# Fitting a minibinder to a methyltransferase DNA-binding domain

The binder covers a surface of short helices and loops, where exposed backbone lies among arginines and hydrophobic patches. It belongs to a methylated-DNA-[protein]-cysteine S-methyltransferase DNA binding domain-containing protein from Gammaproteobacteria.

Target: MITSREPLTDAQQHIYSAIAAIPPGRVASYGAIAARAGLPGRARLVGRLLGEVPDDVELPWFRVLRASGHIAMPPGSRGFREQVRRLKAEGVEVVNGRVPLSRFGLDANIDRALWGMPGG

Starting binder, 94 residues: MSREARRVLRKFERLARRLRRIYERLVENPNAYDEAAYRRQIRELDELYEEVLAVGDPSLREVGQLAMLKKYFFAEMLWTLEMGEEGFRRYYGR

Folding the sequences together gives this model.
Amino acid sequence: MITSREPLTDAQQHIYSAIAAIPPGRVASYGAIAARAGLPGRARLVGRLLGEVPDDVELPWFRVLRASGHIAMPPGSRGFREQVRRLKAEGVEVVNGRVPLSRFGLDANIDRALWGMPGG
Amino acid sequence: MSREARRVLRKFERLARRLRRIYERLVENPNAYDEAAYRRQIRELDELYEEVLAVGDPSLREVGQLAMLKKYFFAEMLWTLEMGEEGFRRYYGR
């Protein structure tokens, strides 16, 4: 067995819980997840921990996006295509690899205040 | 609102308009800007936030909050430029 069952740190638990709480049909940026986990400014940590998810833990990784609403994986990669497919299956608008966070983000009011555009 | 607070508010409004145009270009092309461009926006937002704190007028609380949120936006965009394909490989490998 190559998977470790070591306990998660408090930061890991908070971040994984915040990701797990994203409802179907909604998305969040790495930074929004960090803030909801009590770790504002730690978007990079969220990205790293998504790559370290234990094999026996399933998370809606595909609902996590860049702050611009773009999919972070390289265009044309398998991961990119899979993420697009999963998001569209949940009714999320994806155009040129981007989801409007003002419409599909967890905090639409904050996204709207940030750039002043519904649908943005 | 004090005279100092109005000055900071106007400075924020000018910055916010410029950053809005940067955001609109990013929507069309997420690779439109390099690390130096993102670092410049982060520095300007840090400076504005320090001015909000220095003035200390409660009327600037929302300006300070928005400046911080915009800073986090550009910081996140910056680090995703620094991640190569290796840093994202784990997402689709599951």

The binder's third helix lies across target Tyr30, Pro40 to Gly47, and Arg66. Its first helix meets target Trp115, and its fourth reaches target Met73.

All structures and outcomes here are a model's predictions, not laboratory measurements. Each candidate is built on, and compared with, the best design so far, called the baseline.

## 1. p.Ala75Asp

Binder Ala75, in helix 3, has no steady target contact. As a result of the mutation, predicted affinity is neither gained nor lost. The aspartate finds no partner either, and the starting design remains the baseline.

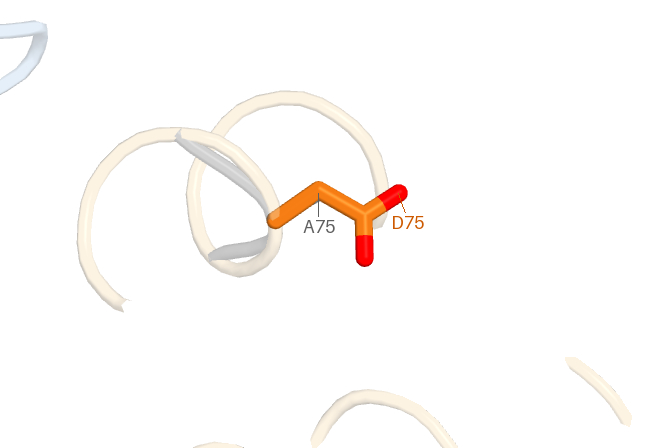
The site of p.Ala75Asp, with the old side chain gray and the new one orange; target residues, blue in close-ups, are too distant to appear. Throughout, dashed lines are the polar contacts of just the one model drawn; a bond that most other predictions lack is treated as absent in the text.

## 2. p.Tyr72Asp

Binder Tyr72, in helix 3, rests against target Pro40 and Gly41. Under this mutation, predicted affinity moves sharply upward.

The binder shifts, and its Asp72 hydrogen-bonds to the backbone of target Gly41, Arg42 and Ala43. A target helix begins here, and the free NH groups at a helix start probably suit a compact carboxylate. This candidate becomes the baseline.

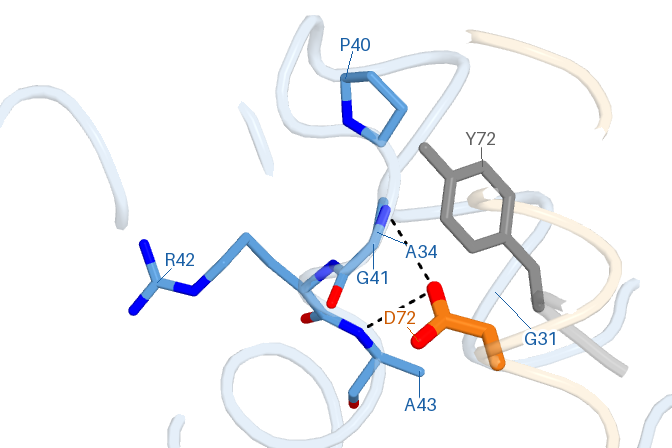
p.Tyr72Asp beside target Gly31 and Pro40 to Ala43.

## 3. p.Lys70Met + p.Asp72Arg + p.Tyr91Trp

Binder Lys70 bonds to the backbone of target Ala113 and Leu114, and binder Asp72 holds the helix start. Binder Tyr91, in helix 4, bonds to target Gly47 and Trp61.

For this trio, the model expects binding to fall steeply. It cannot place the binder reliably. Charge reversal at position 72 is a plausible cause, though not isolated.

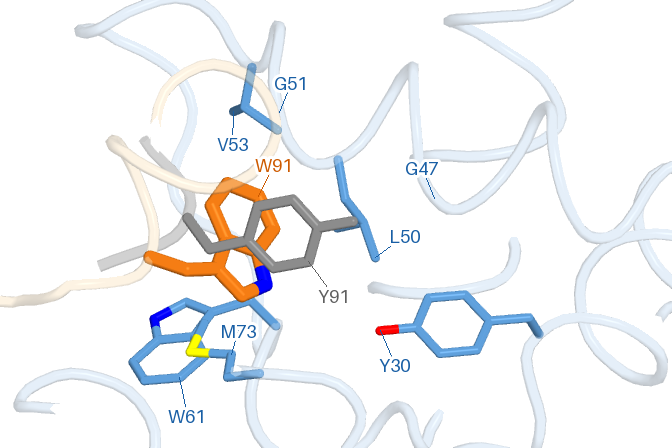
p.Tyr91Trp near target Gly47, Leu50 and Trp61.

## 4. p.Asp72Ala + p.Gly84Trp + p.Arg94Ile

Binder Asp72 bonds to the helix start. In the binder's loops, Gly84 grazes target Pro74, and Arg94 bonds to the backbone of target Val53, Pro54 and Val57. Compared with the baseline, this candidate shows a large loss of predicted affinity.

The pose shifts and the tryptophan meets target Ala72, but both sets of backbone bonds disappear, probably outweighing that packing.

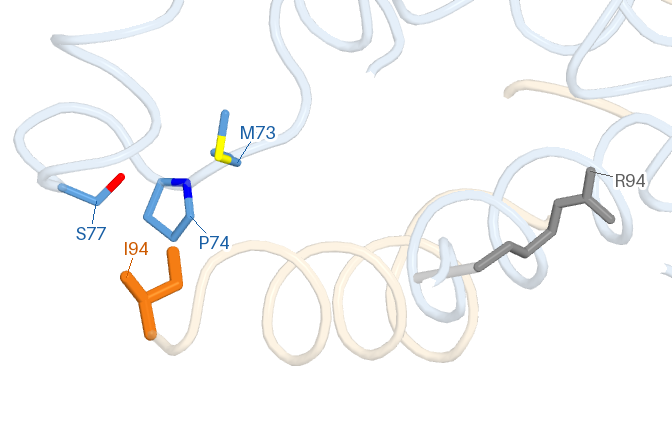
p.Arg94Ile near target Met73, Pro74 and Ser77, with the old binder overlaid on the new pose.

## 5. p.Ala75Asp

Binder Ala75 still lacks a steady partner, but now sits one turn from Asp72. With aspartate here, modelled binding deteriorates versus the baseline.

A salt bridge to target Arg44 forms, while contacts with target Pro118 vanish. Crowding another negative charge beside binder Asp72 and Glu76 may explain why a previously neutral mutation now costs something.

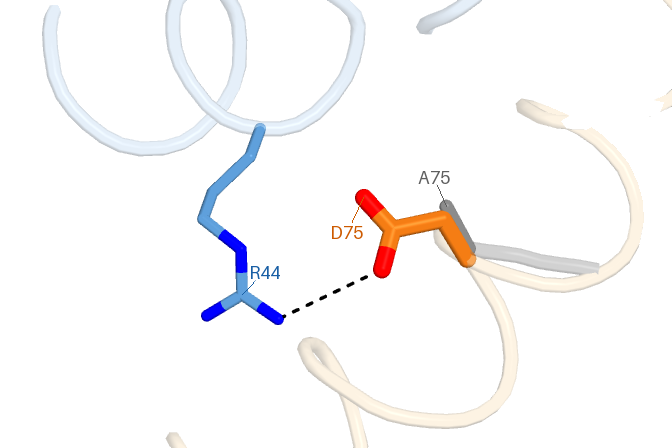
p.Ala75Asp beside target Arg44.

## 6. p.Met77Gln

Binder Met77, in helix 3, lies against target Arg66. As a result of the mutation, predicted affinity is lost.

Glutamine hydrogen-bonds to that arginine, but helix 1 loses contacts with target Arg98 and Trp115. An exposed hydrogen bond competes with water and may be a poor exchange for nonpolar packing.

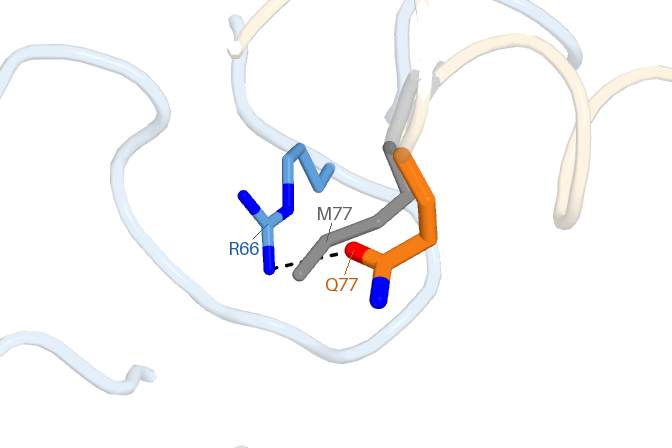
p.Met77Gln beside target Arg66.

## 7. p.Glu76Gln + p.Glu85Arg + p.Arg94Phe

Binder Glu76, in helix 3, bonds to the backbone of target Tyr30, Gly31 and Ala67. Binder Glu85 touches target Ser77, and binder Arg94 holds the target's Val53 loop. Under these mutations, computed affinity moves far downward.

No dependable pose emerges. Neutralizing Glu76 could weaken its backbone bonds, but the other changes may contribute.

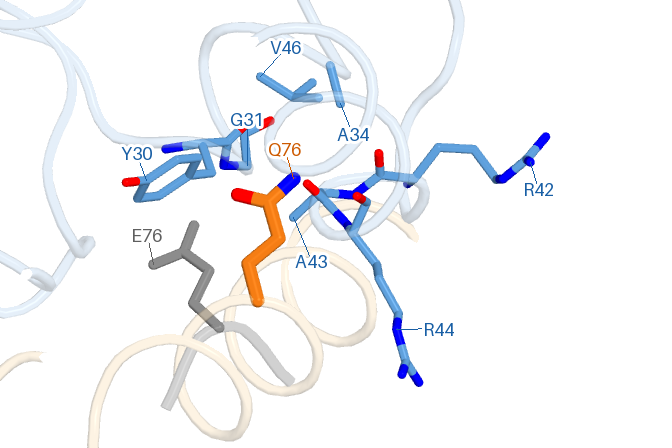
p.Glu76Gln overlaid on the earlier pose, near target Tyr30 and Gly31.

## 8. p.Leu66Met + p.Glu76Asn + p.Tyr92Ala

Binder Leu66, in helix 3, touches target Ala113 and Pro118, while binder Glu76 grips target backbone. Binder Tyr92, in helix 4, nestles among target Trp61, Met73, Arg78 and Gly79.

For this combination, the model expects binding to fall sharply. Placement becomes uncertain, perhaps because shorter side chains at positions 76 and 92 cannot reach their partners.

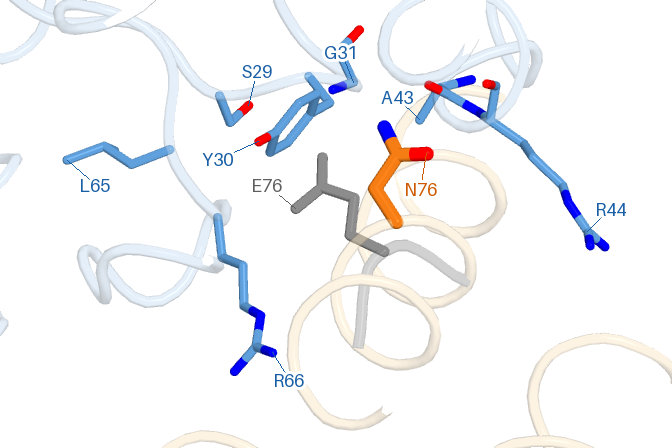
p.Glu76Asn overlaid on the earlier pose, near target Tyr30, Gly31 and Arg66.

## 9. p.Tyr23Phe

Binder Tyr23, in helix 1, touches target Ser68 and Trp115 and hydrogen-bonds to target Arg98. Compared with the baseline, this candidate shows a large loss of predicted affinity.

Phenylalanine keeps the packing without the hydrogen bond, and binder Lys71 leaves target Gly41. These small differences do not clearly explain so large a drop.

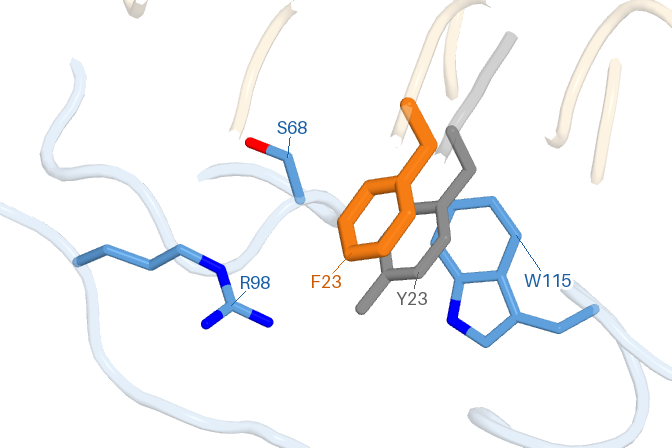
p.Tyr23Phe among target Ser68, Arg98 and Trp115.

## 10. p.Trp79Ile

Binder Trp79, in helix 3, covers target Tyr30, Ala43, Arg44 and Gly47. With isoleucine, modelled binding holds steady versus the baseline.

The smaller residue reaches all of these except Ala43, suggesting that the large ring is dispensable. The mutation is not adopted here.

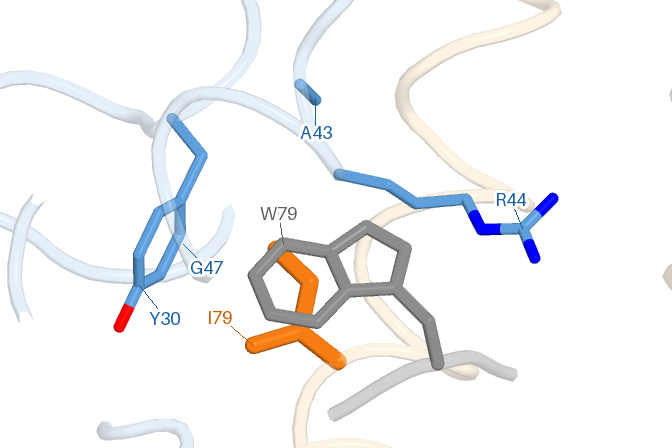
p.Trp79Ile against target Tyr30, Ala43, Arg44 and Gly47.

## 11. p.Leu19Val + p.Phe88Tyr + p.Tyr91Phe

Binder Leu19, in helix 1, touches target Leu114 and Trp115. In binder helix 4, Phe88 covers target Ala72 to Pro74, and Tyr91 bonds to target Gly47 and Trp61. As a result of these mutations, much predicted affinity is lost.

Binder Tyr88 gains a bond to target Ala72's backbone, but Val19 and Phe91 only skim the target. Loosening at both ends of the interface may be responsible.

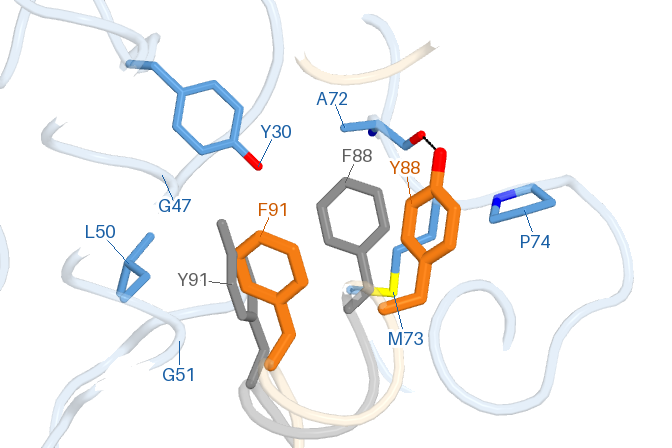
p.Phe88Tyr + p.Tyr91Phe near target Gly47, Leu50 and Ala72 to Pro74.

## 12. p.Phe88Tyr

Binder Phe88, lying on target Ala72, Met73 and Pro74, now changes alone. Under this mutation, predicted affinity moves steeply downward.

The ring keeps its neighbours, but the hydroxyl makes no bond to the target, and some contacts elsewhere lapse. A polar group may fit poorly here, although the contacts leave the cause unclear.

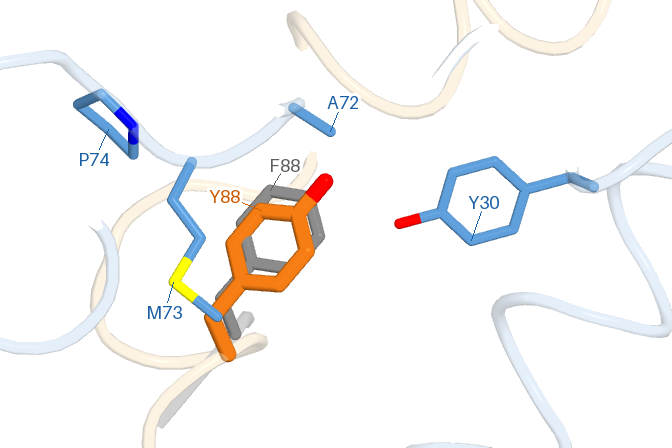
p.Phe88Tyr beside target Tyr30, Ala72, Met73 and Pro74.

## 13. p.Lys71Glu + p.Glu82Gln + p.Tyr92His

In binder helix 3, Lys71 touches target Gly41 and Glu82 forms a salt bridge with target Arg44. Binder Tyr92 sits against target Trp61. For these mutations, the model expects binding to fall heavily.

It finds no convincing arrangement. Removing the ion pair or shrinking the ring could matter, but the effects cannot be separated.

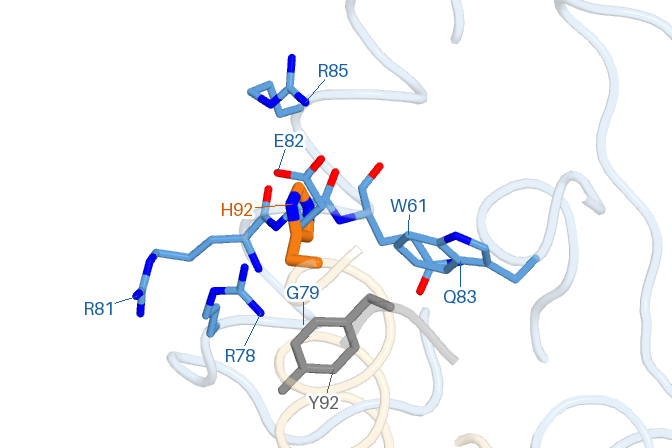
p.Tyr92His overlaid on the earlier pose, near target Trp61, Arg78 and Gly79.

## 14. p.Asp72Glu + p.Thr80Tyr + p.Tyr91Asp

Binder Asp72 holds the helix start, binder Thr80 bonds to target Arg66, and binder Tyr91 lies against target Leu50, Trp61 and Met73. Compared with the baseline, this candidate shows a severe loss of predicted affinity.

The pose is unresolved. Charge in a hydrophobic patch and added bulk along helix 3 are both possible causes.

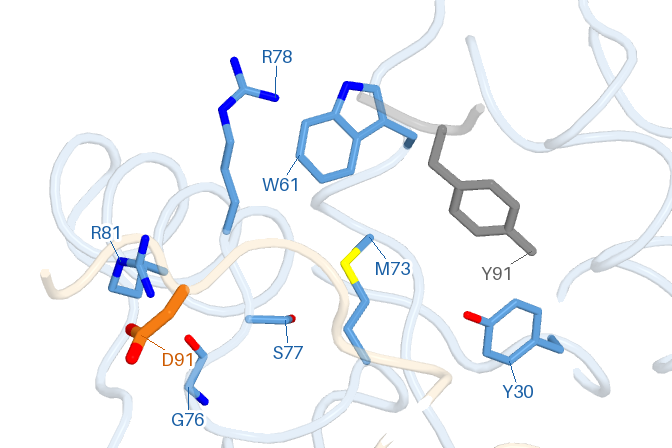
p.Tyr91Asp overlaid on the earlier pose, near target Tyr30, Trp61 and Met73.

## 15. p.Tyr23Met + p.Leu66Thr + p.Trp79Ile

Binder Tyr23 contacts target Ser68, Arg98 and Trp115. Binder Leu66 meets target Ala113 and Pro118, and binder Trp79 covers the patch around target Tyr30. With all three changed, modelled binding improves over the baseline.

Binder Met23 settles against target Leu114 and Trp115, and binder Val27 gains target Ser68 and Trp115. The threonine keeps target Ala113, and the isoleucine keeps target Tyr30, Arg44 and Gly47.

Flexible methionine may let helix 1 repack where phenylalanine could not, making the Arg98 hydrogen bond dispensable. No single mutation can take the credit, and all three enter the new baseline.

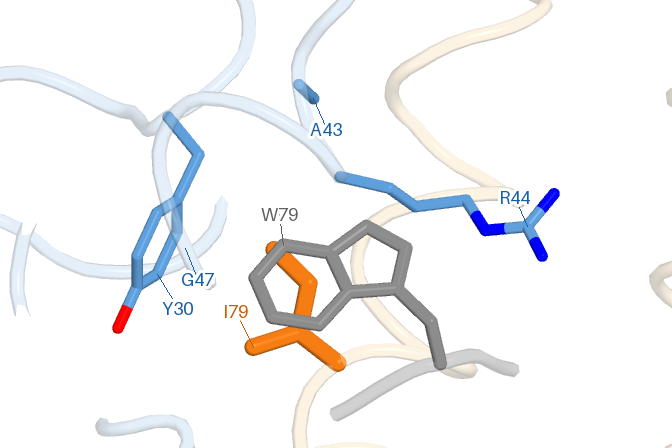
p.Trp79Ile beside target Tyr30, Ala43, Arg44 and Gly47.

## 16. p.Arg39Ser

Binder Arg39, in helix 2, sits near the like charge of target Arg44. As a result of the mutation, predicted affinity is neither gained nor lost.

Serine makes no steady contact, so any repulsion it relieves is probably weak. The baseline stays.

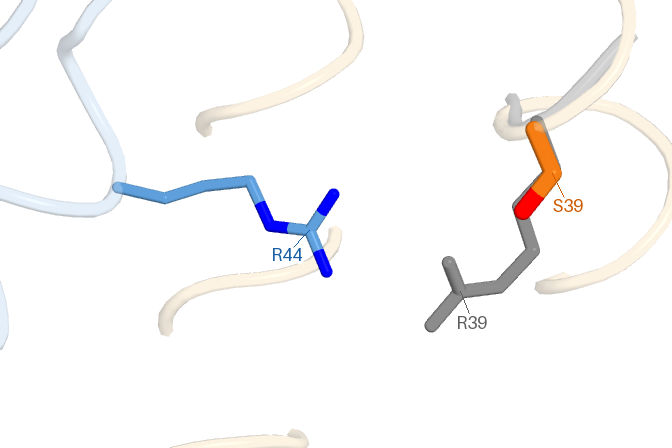
p.Arg39Ser near target Arg44.

## 17. p.Lys71Ile + p.Phe88Gln + p.Tyr91Phe

Binder Lys71 bonds to target Gly41's backbone. Binder Phe88 and Tyr91 both touch target Met73, and the tyrosine bonds to target Gly47 and Trp61. Under these mutations, computed affinity moves far downward.

Isoleucine loses contact, glutamine merely brushes target Arg78, and phenylalanine touches target Leu50 and Trp61 without hydrogen bonds. A looser helix 4 probably contributes.

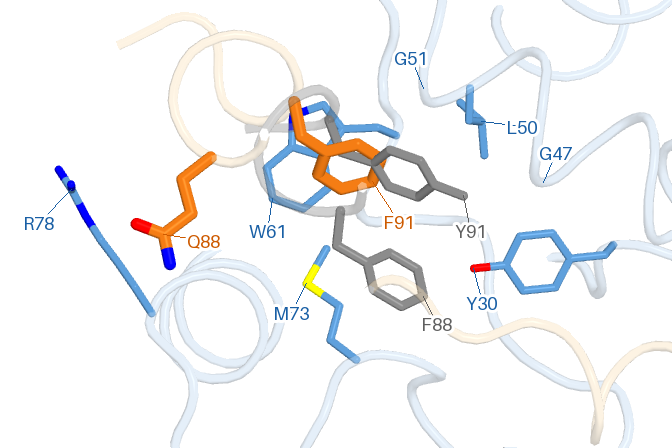
p.Phe88Gln + p.Tyr91Phe near target Leu50, Trp61, Met73 and Arg78.

## What the target asks of a binder

Candidate 15 is the best design overall. It carries p.Tyr23Met + p.Leu66Thr + p.Tyr72Asp + p.Trp79Ile and is predicted to bind far better than the start.

Final binder: MSREARRVLRKFERLARRLRRIMERLVENPNAYDEAAYRRQIRELDELYEEVLAVGDPSLREVGQTAMLKKDFFAEMLITLEMGEEGFRRYYGR

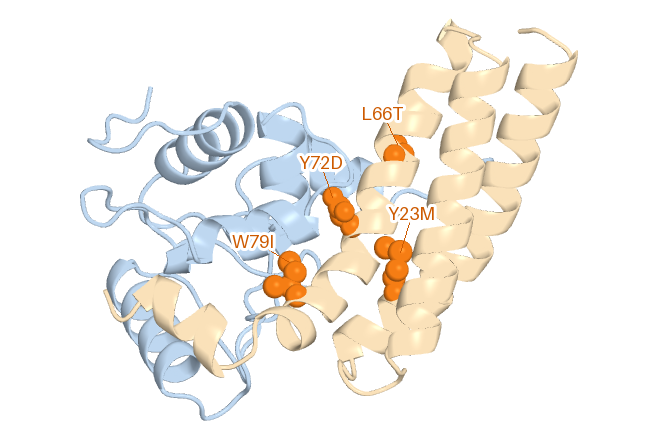
The final complex, with the target pale blue, the binder pale orange and side chains that differ from the start as orange spheres.

The predictions favor carboxylates facing exposed target backbone. Binder Asp72 is the clearest case. Binder Glu76 appears to do similar work at target Tyr30 and Gly31, though it changes only in combinations.

They also favor nonpolar packing around those anchors: binder Met77 along target Arg66, Phe88 on the target's Met73 loop, and either isoleucine or tryptophan at position 79. Combined mutations give less direct support to binder Met23 near target Trp115, and to binder Tyr91 and Tyr92, which both pack and hydrogen-bond around target Trp61.

The predictions argue against a further acid at binder position 75 once Asp72 is present, and against glutamine at 77, tyrosine at 88 or phenylalanine at 23. A new salt bridge or hydrogen bond is not enough to raise predicted affinity, so check what packing is lost along with it.